Substitutions in a minibinder against a bacterial polymerase nucleotidyl transferase domain-containing protein

Target sequence: MQIWPDFDSNGDLPVGIYRATLIEVLEHFGTGTMQRRLVAQRLERIYTLAFSTGQVLRFAIFGSFVTAKPNPGDVDIFMIMEDTFNADQVQGEAAIIFDHLAVQNVEGASVFWIRRLAALGGEHEALEYWQTKRDKTRRGIVEVISNDSE

Starting binder, 94 residues: NIEEELKIIEENLKEALKFVEKVEKLIEEGKSIDTEKIIEYLEKEEKLWHKFAWKLFLSLPPYKNSNAKMAVKLLFMIDELMVRQRRIIIKLEQ

Predicted structure:
């Protein structure tokens, strides 16, 4: 069960990685404005397609969607993939998710990924890097966990 | 300028991939290699490419131009390089 902290004075989550199921994320961040509902639908589709590969190890959401901003323009996602993952071999609609420019055009999302072996310092440290904004200040991010990971 | 920096990164990345390919081939063919020196070299390379990868990741979201396309290409080449480097290290430490 996820208990969300209050947003800080900038509208950001306090620094940290907040773990939640997709449903919990959608209930907290995917409601309110029409724009948030639209972006939430894009997030749900991206999640479903990414996980259909069977190769996603970690799935994190960063950027304005996981803030207090009323109308985030898009959703920003970082994934850690299994070492055997090969984007060129992904078939169907899911292939778009792993093509950064294609998914940006189709879903308006920024999707980044690396394989676990490229996560120098480990998976947790790799996720922590996405707390950094362009101005070098930090804010919290959300990791989506599976309902059946218990 | 940024275009020149990206091209230099690409050239260095291609050379790093060529080195990794050579080491992979030597291991596959069962030839003698200096495992301690190779591991030490690759561990230093990992730290360098890790820093470059994260600098590129953090700079990408505002780009929709040719520099963004090149930066994305380089990020996925770095992933390939680091995966192969780590696989070599694991094999040599066995």
């Amino acid at each position: 069960m996820q208990i969300w902290p209050d947003f800080d004075s900038n509208g950001d989550l306090p620094v940290g990685i907040y773990r939640a199921t997709l449903i919990e994320v959608l209930e907290h961040f995917g409601t309110g404005t029409m724009q948030r509902r639209l972006v939430a639908q894009r997030l749900e589709r991206i999640y479903t397609l990414a996980f259909s590969t069977g190769q996603v190890l970690r799935f994190a959401i960063f950027g304005s969607f996981v803030t207090a901003k009323p109308n985030p323009g898009d959703v920003d996602i970082f994934m850690i993939m299994e070492d055997t993952f090969n984007a060129d071999q992904v078939q169907g609609e899911a292939a778009i998710i792993f093509d950064h420019l294609a998914v940006q055009n189709v879903e308006g999302a920024s999707v980044f990924w690396i394989r676990r072996l490229a996560a120098l310092g480990g998976e947790h440290e790799a996720l922590e890097y996405w707390q950094t904004k362009r101005d070098k200040t930090r804010r919290g991010i959300v990791e989506v966990i599976s309902n059946d990971s218990e | 300028n940024i275009e020149e920096e990206l091209k230099i990164i690409e050239e260095n990345l291609k050379e790093a991939l060529k080195f990794v390919e050579k080491v992979e081939k030597l291991i596959e063919e069962g030839k003698s290699i200096d495992t301690e020196k190779i591991i030490e070299y690759l561990e230093k390379e990992e730290k360098l490419w890790h820093k470059f990868a994260w600098k590129l990741f953090l700079s990408l979201p505002p780009y929709k131009n040719s520099n963004a396309k090149m930066a994305v290409k380089l990020l996925f080449m770095i992933d390939e390089l680091m995966v192969r480097q780590r696989r070599i290290i694991i094999k040599l430490e066995q």

The starting binder met the target mainly through its second and third helices. Helix 2 lay against a largely hydrophobic surface formed by target Phe112, Leu120, Ala126, Tyr129 and Trp130. Helix 3 ran from target His100 and Leu101, along the strand carrying Trp113 and Arg115, to Leu117 and Ala118. All structures and binding effects here were inferred by computation rather than observed. Each candidate was made from, and compared with, the best design so far, called the parent.

Candidate 1. Change: H50N, P62K, V83A and R87E. Predicted effect on the binder's hold: much looser. In the parent, His50 had hydrogen-bonded to target Tyr129, Pro62 had grazed Arg134, Val83 had rested on Arg115 and Leu117, and Arg87 had bonded to the Asp83 backbone. The variant could not be placed reliably, and no single substitution could be blamed.

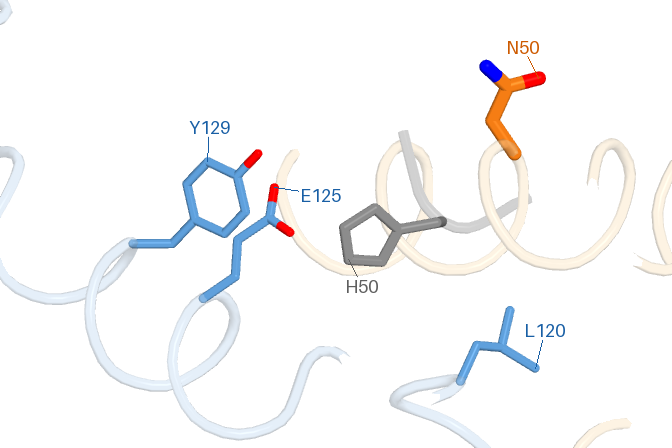
H50N beside target Leu120, Glu125 and Tyr129, with the old side chain gray, the new one orange and target residues blue. Dashes in these pictures mark polar contacts in a single prediction; the text counts only contacts that most of the models share.

Candidate 2. With W54I introduced, predicted affinity fell sharply. Trp54, on binder helix 2, had lain against target Ala126, Tyr129 and Trp130. No dependable complex emerged with isoleucine, which was probably too small to cover this aromatic patch as the broad indole ring had.

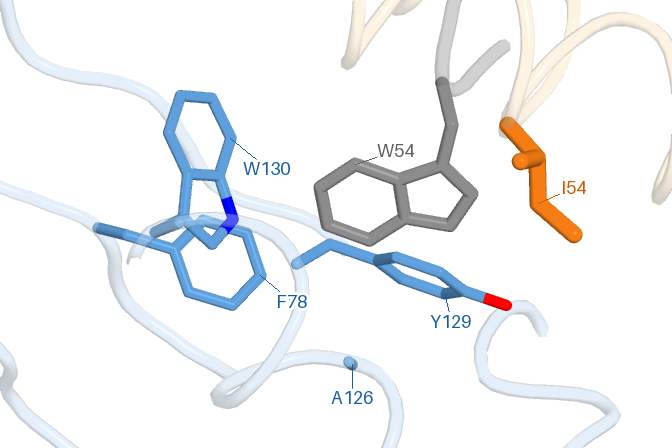
W54I among target Phe78, Ala126, Tyr129 and Trp130.

Candidate 3. The A68K variant was predicted to bind better. Ala68, on binder helix 3, had made no lasting contact. Lysine reached target Leu101 and hydrogen-bonded to His100 and Gln104, plausibly because its long hydrocarbon stem and polar tip suited this mixed surface. The backbone of binder Leu58 also gained a hydrogen bond to target Arg134. This candidate became the parent.

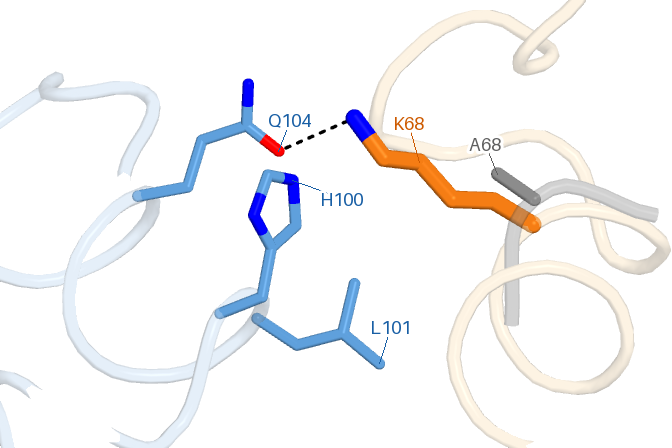
A68K with target His100, Leu101 and Gln104.

Candidate 4. The binder bearing V83L was expected to stick far worse than the parent. Val83, on helix 3, had sat against target Arg115 and Leu117, and the variant had no trustworthy placement. Leucine kept the hydrophobic character, so its extra length or different branching was the likely problem.

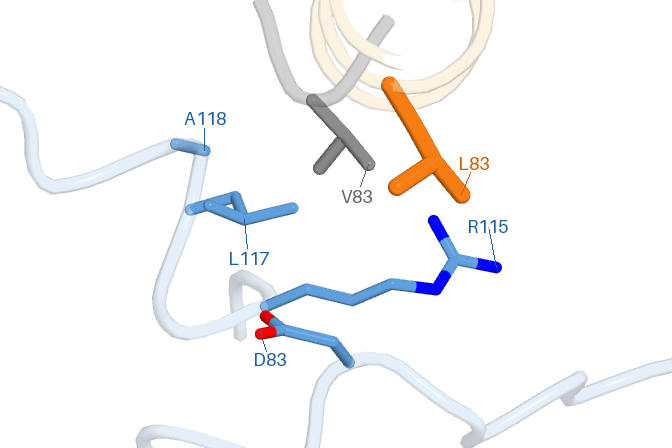
V83L near target Asp83, Arg115, Leu117 and Ala118.

Candidate 5. With D79S in place, modelled engagement of the target was far weaker. Asp79, on binder helix 3, had held target Arg115 through both a salt bridge and a hydrogen bond to its backbone. No reliable complex was obtained, perhaps because short, neutral serine gave up the charge pairing and offered little packing in exchange.

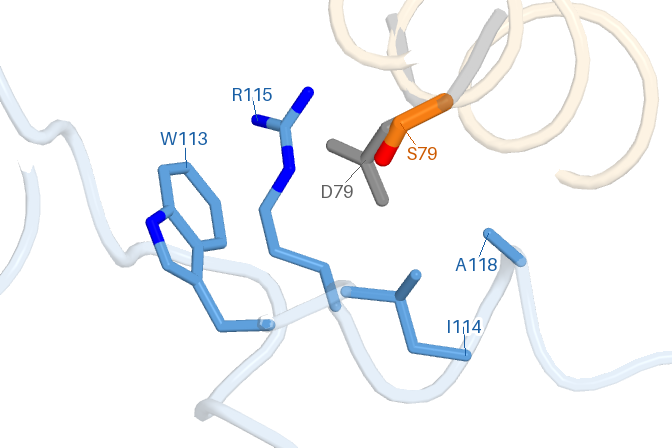
D79S overlaid on the parent's pose, with target Trp113, Ile114, Arg115 and Ala118.

Candidate 6. Change: F57R, K64R, F76Y and E80D. Predicted effect on the hold: tighter. On helix 2, Arg57 lay against target Phe112 and Trp130, as phenylalanine had. On helix 3, Tyr76 kept the contact with target Trp113 and added hydrogen bonds to the backbone of Phe98 and His100, while Asp80 preserved the salt bridge to Arg115. Loop position 64 made no steady contact before or after. Binder Leu58 lost its bond to target Arg134, and Asp79 its contact with Ile114. The tyrosine hydroxyl may have helped, but it was not tested alone. All four substitutions were carried forward.

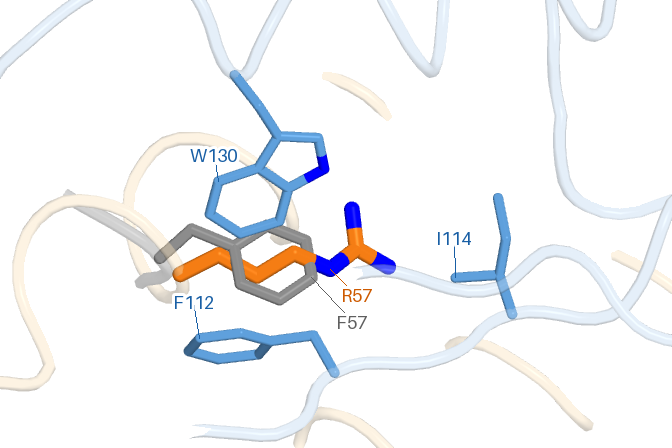
F57R beside target Phe112, Ile114 and Trp130.

Candidate 7. With V83Q introduced, computed affinity dropped steeply. Valine's packing against target Arg115 and Leu117 gave way to a complex too uncertain to interpret. Glutamine, like leucine, was longer than valine, again suggesting a position sensitive to shape.

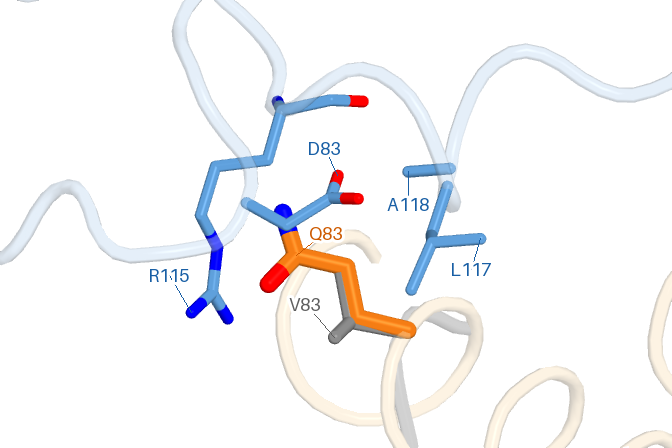
V83Q overlaid on the parent's pose, with target Asp83, Arg115, Leu117 and Ala118.

Candidate 8. The variant combining L58F, K68D, K69D and Y76D was predicted to bind far worse. Both binder lysines had leaned on target Leu101, Tyr76 had engaged Trp113 and the nearby backbone, and Leu58 had only brushed Thr132 and Arg134. The variant found no convincing placement. Short, charged aspartates were probably poor partners for leucine and tryptophan, although the individual effects could not be separated.

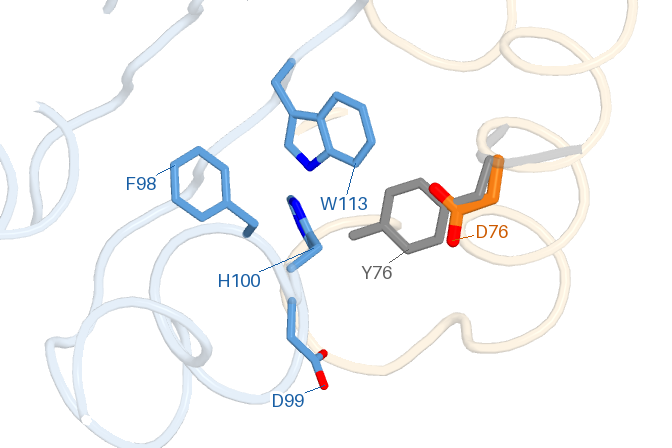
Y76D overlaid on the parent's pose, with target Phe98, Asp99, His100 and Trp113.

Candidate 9. The binder bearing H50D was expected to stick better than the parent. His50, on helix 2, had touched target Leu120 and Tyr129 and hydrogen-bonded to the latter. Aspartate kept only the Leu120 contact, while binder Leu58 settled against target Tyr129 and Trp130. The contacts at position 50 did not explain the gain, though the new Leu58 packing may have contributed. H50D joined the parent.

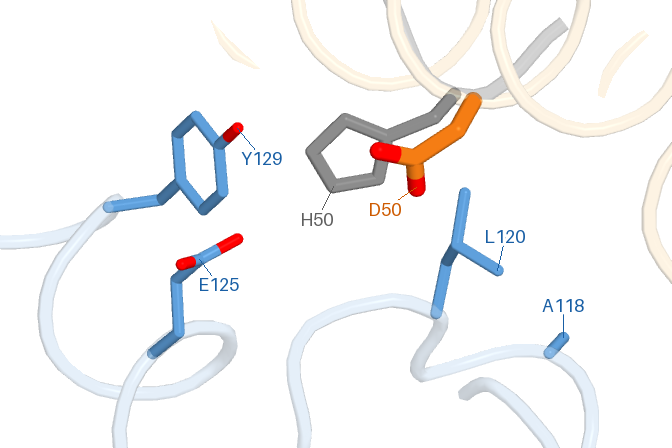
H50D near target Ala118, Leu120, Glu125 and Tyr129.

Candidate 10. With D50S, K68L, D79N and V83L in place, predicted engagement was far poorer. In the parent, Asp50 had contacted target Leu120, Lys68 had reached Leu101 and Gln104, and Asp79 and Val83 had both met Arg115. No credible complex remained. V83L had been very damaging alone and could have sufficed, so little was learned about the others.

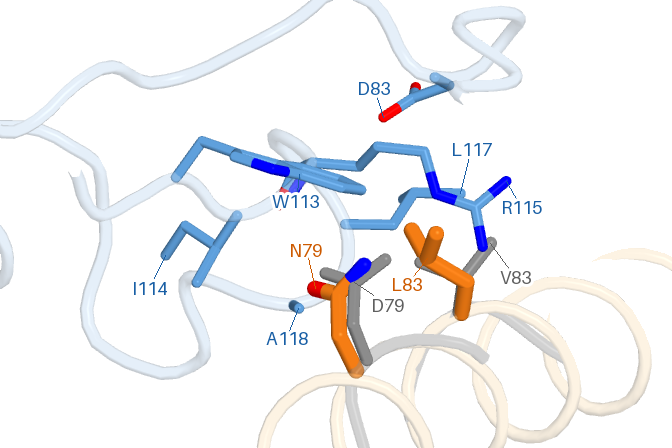
D79N and V83L overlaid on the parent's pose, with target Ile114, Arg115, Leu117 and Ala118.

Candidate 11. Change: L58W, Y63L, V83A and R87Y. Predicted effect on the hold: much looser. Binder Leu58 had rested on target Tyr129 and Trp130, loop residue Tyr63 on Gln104, and Val83 on Arg115 and Leu117, while Arg87 had bonded to the Asp83 backbone. The new contacts could not be established. Like candidate 1, this one combined V83A with the loss of Arg87, a possible shared cause.

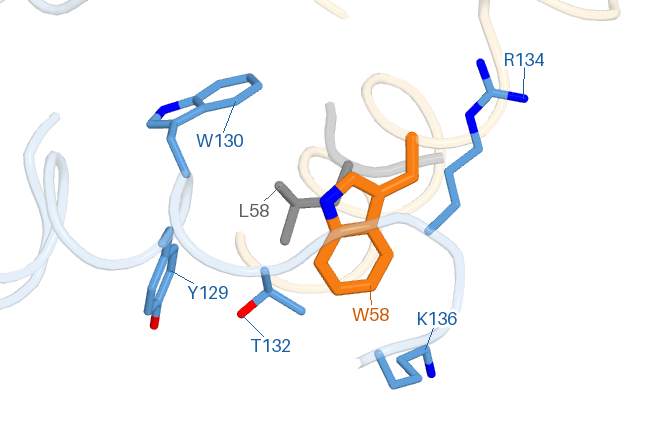
L58W among target Tyr129, Trp130, Thr132 and Arg134.

Candidate 12. With R57F introduced, computed affinity fell. The restored phenylalanine kept the contacts with target Phe112 and Trp130 and added Ile114, but binder Leu58 lost its contact with Trp130. This reversal isolated a benefit of Arg57 in this parent. Attraction between its positive charge and the aromatic rings was one possible reason.

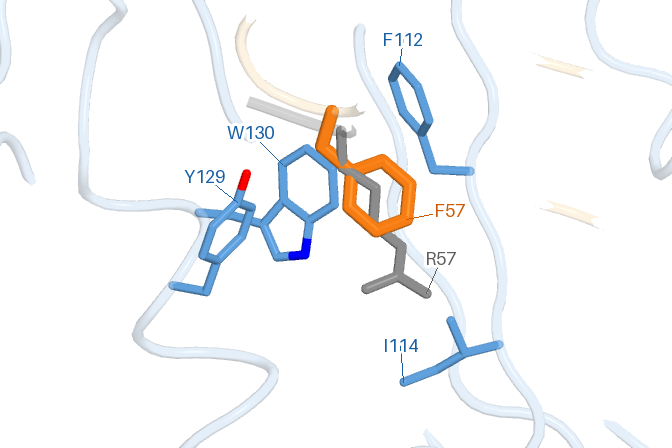
R57F with target Phe112, Ile114, Tyr129 and Trp130.

Candidate 13. The D79W variant was predicted to bind about as well as the parent. Tryptophan gave up aspartate's bonds to target Arg115 and instead covered Phe112, Ile114 and Ala118. Elsewhere, binder Leu58, Tyr63 and Leu75 gained contacts with target Arg134, Asn105 and Phe112, respectively, while Trp54 lost Phe78 and Ala126, and Leu58 lost Tyr129. Hydrophobic packing apparently offset the lost polar bonds, as serine could not. The parent kept Asp79.

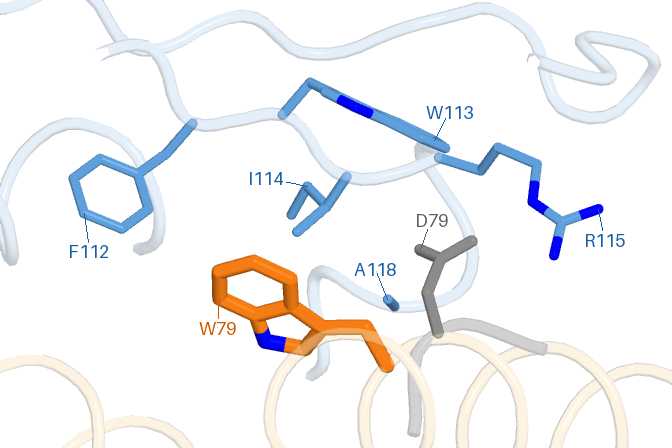
D79W beside target Phe112, Ile114, Arg115 and Ala118.

Candidate 14. The binder bearing W54I, now made from the current parent, was expected to stick less well. Trp54 had spanned target Phe78, Ala126, Tyr129 and Trp130, whereas isoleucine reached only Tyr129. Binder Leu75 picked up target Phe112. The penalty was smaller than in candidate 2, possibly because the intervening substitutions supported the rest of the interface.

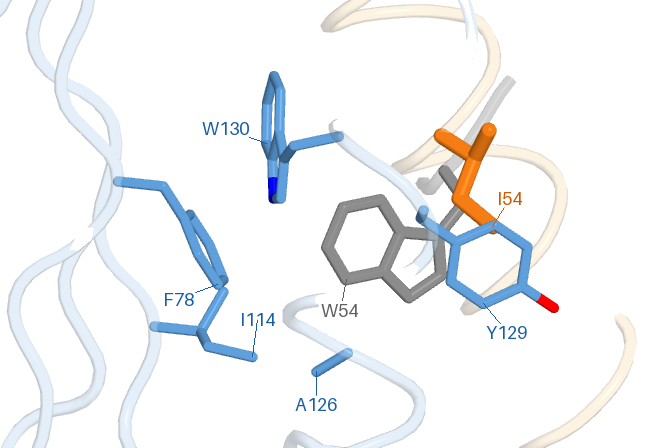
W54I with target Phe78, Ile114, Ala126, Tyr129 and Trp130.

Candidate 15. With V83A in place, modelled engagement was far worse than the parent's. Alanine still touched target Leu117 but no longer reached Arg115. Binder Arg87 lost its bond to the backbone of target Asp83, and a salt bridge gained between binder Asp80 and Arg115 did not compensate. Shortening Val83 was thus costly too, and could have accounted for candidates 1 and 11.

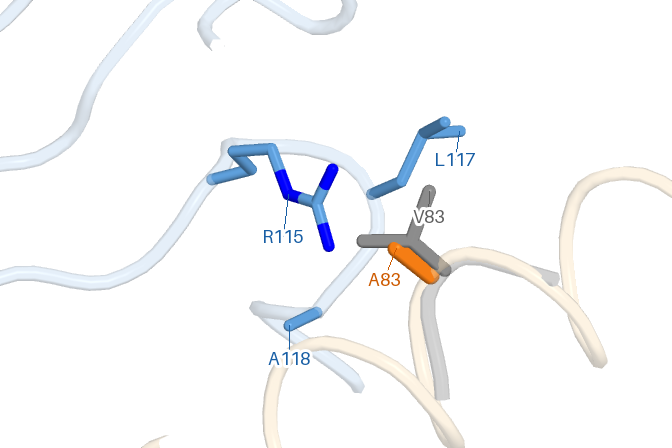
V83A beside target Arg115, Leu117 and Ala118.

Candidate 16. Change: P62D. Predicted effect on the hold: neither clearly tighter nor looser. Pro62, in a binder loop, had made no persistent contact, whereas aspartate formed a salt bridge with target Arg134. Binder Asp80 also paired with target Arg115, and Trp54 lost Phe78. The new charge pairs may have barely repaid the cost of shedding water. The substitution was not kept.

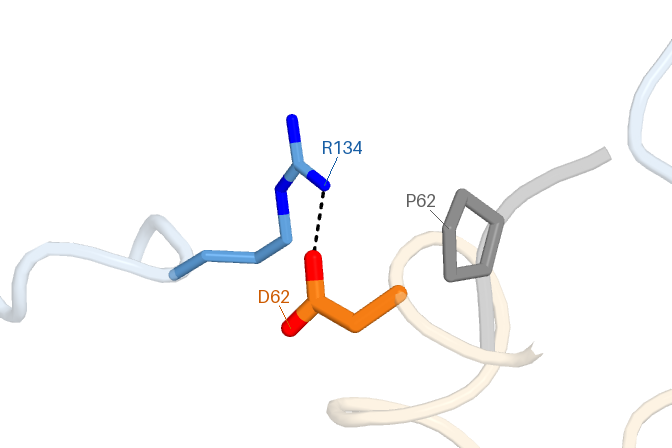
P62D with target Arg134.

The best design was candidate 9, which carried H50D, F57R, K64R, A68K, F76Y and E80D. It had a confidently modelled interface and was predicted to bind far better than the starting binder.

Final sequence: NIEEELKIIEENLKEALKFVEKVEKLIEEGKSIDTEKIIEYLEKEEKLWDKFAWKLRLSLPPYRNSNKKMAVKLLYMIDDLMVRQRRIIIKLEQ

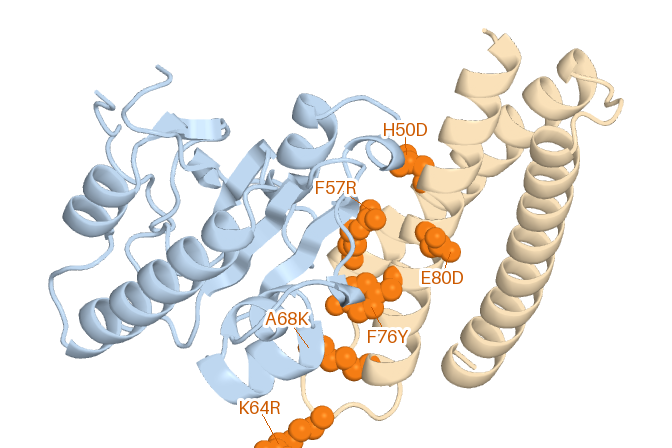
The final complex, with the target pale blue, the binder pale orange and side chains that differ from the start as orange spheres.

On binder helix 2, the predictions favored a broad aromatic side chain, Trp54, against the patch around target Tyr129 and Trp130. They preferred arginine to phenylalanine at 57, beside target Phe112 and Trp130, and aspartate to histidine at 50, for unclear reasons.

On helix 3, they favored a long, polar-tipped Lys68 reaching target Leu101 and Gln104. Tyr76 combined packing on target Trp113 with backbone hydrogen bonds, though its own contribution was never isolated. Position 79 appeared to need substantial contact, either from aspartate bonding to target Arg115 or from tryptophan packing nearby. Position 83 appeared to need the compact shape of valine against target Arg115 and Leu117.

The predictions argued against lengthening or shortening Val83, shrinking Trp54 or placing serine at 79. Less certainly, they disfavored aspartates at 68, 69 and 76 together. An extra salt bridge from the binder's loop brought no clear predicted gain.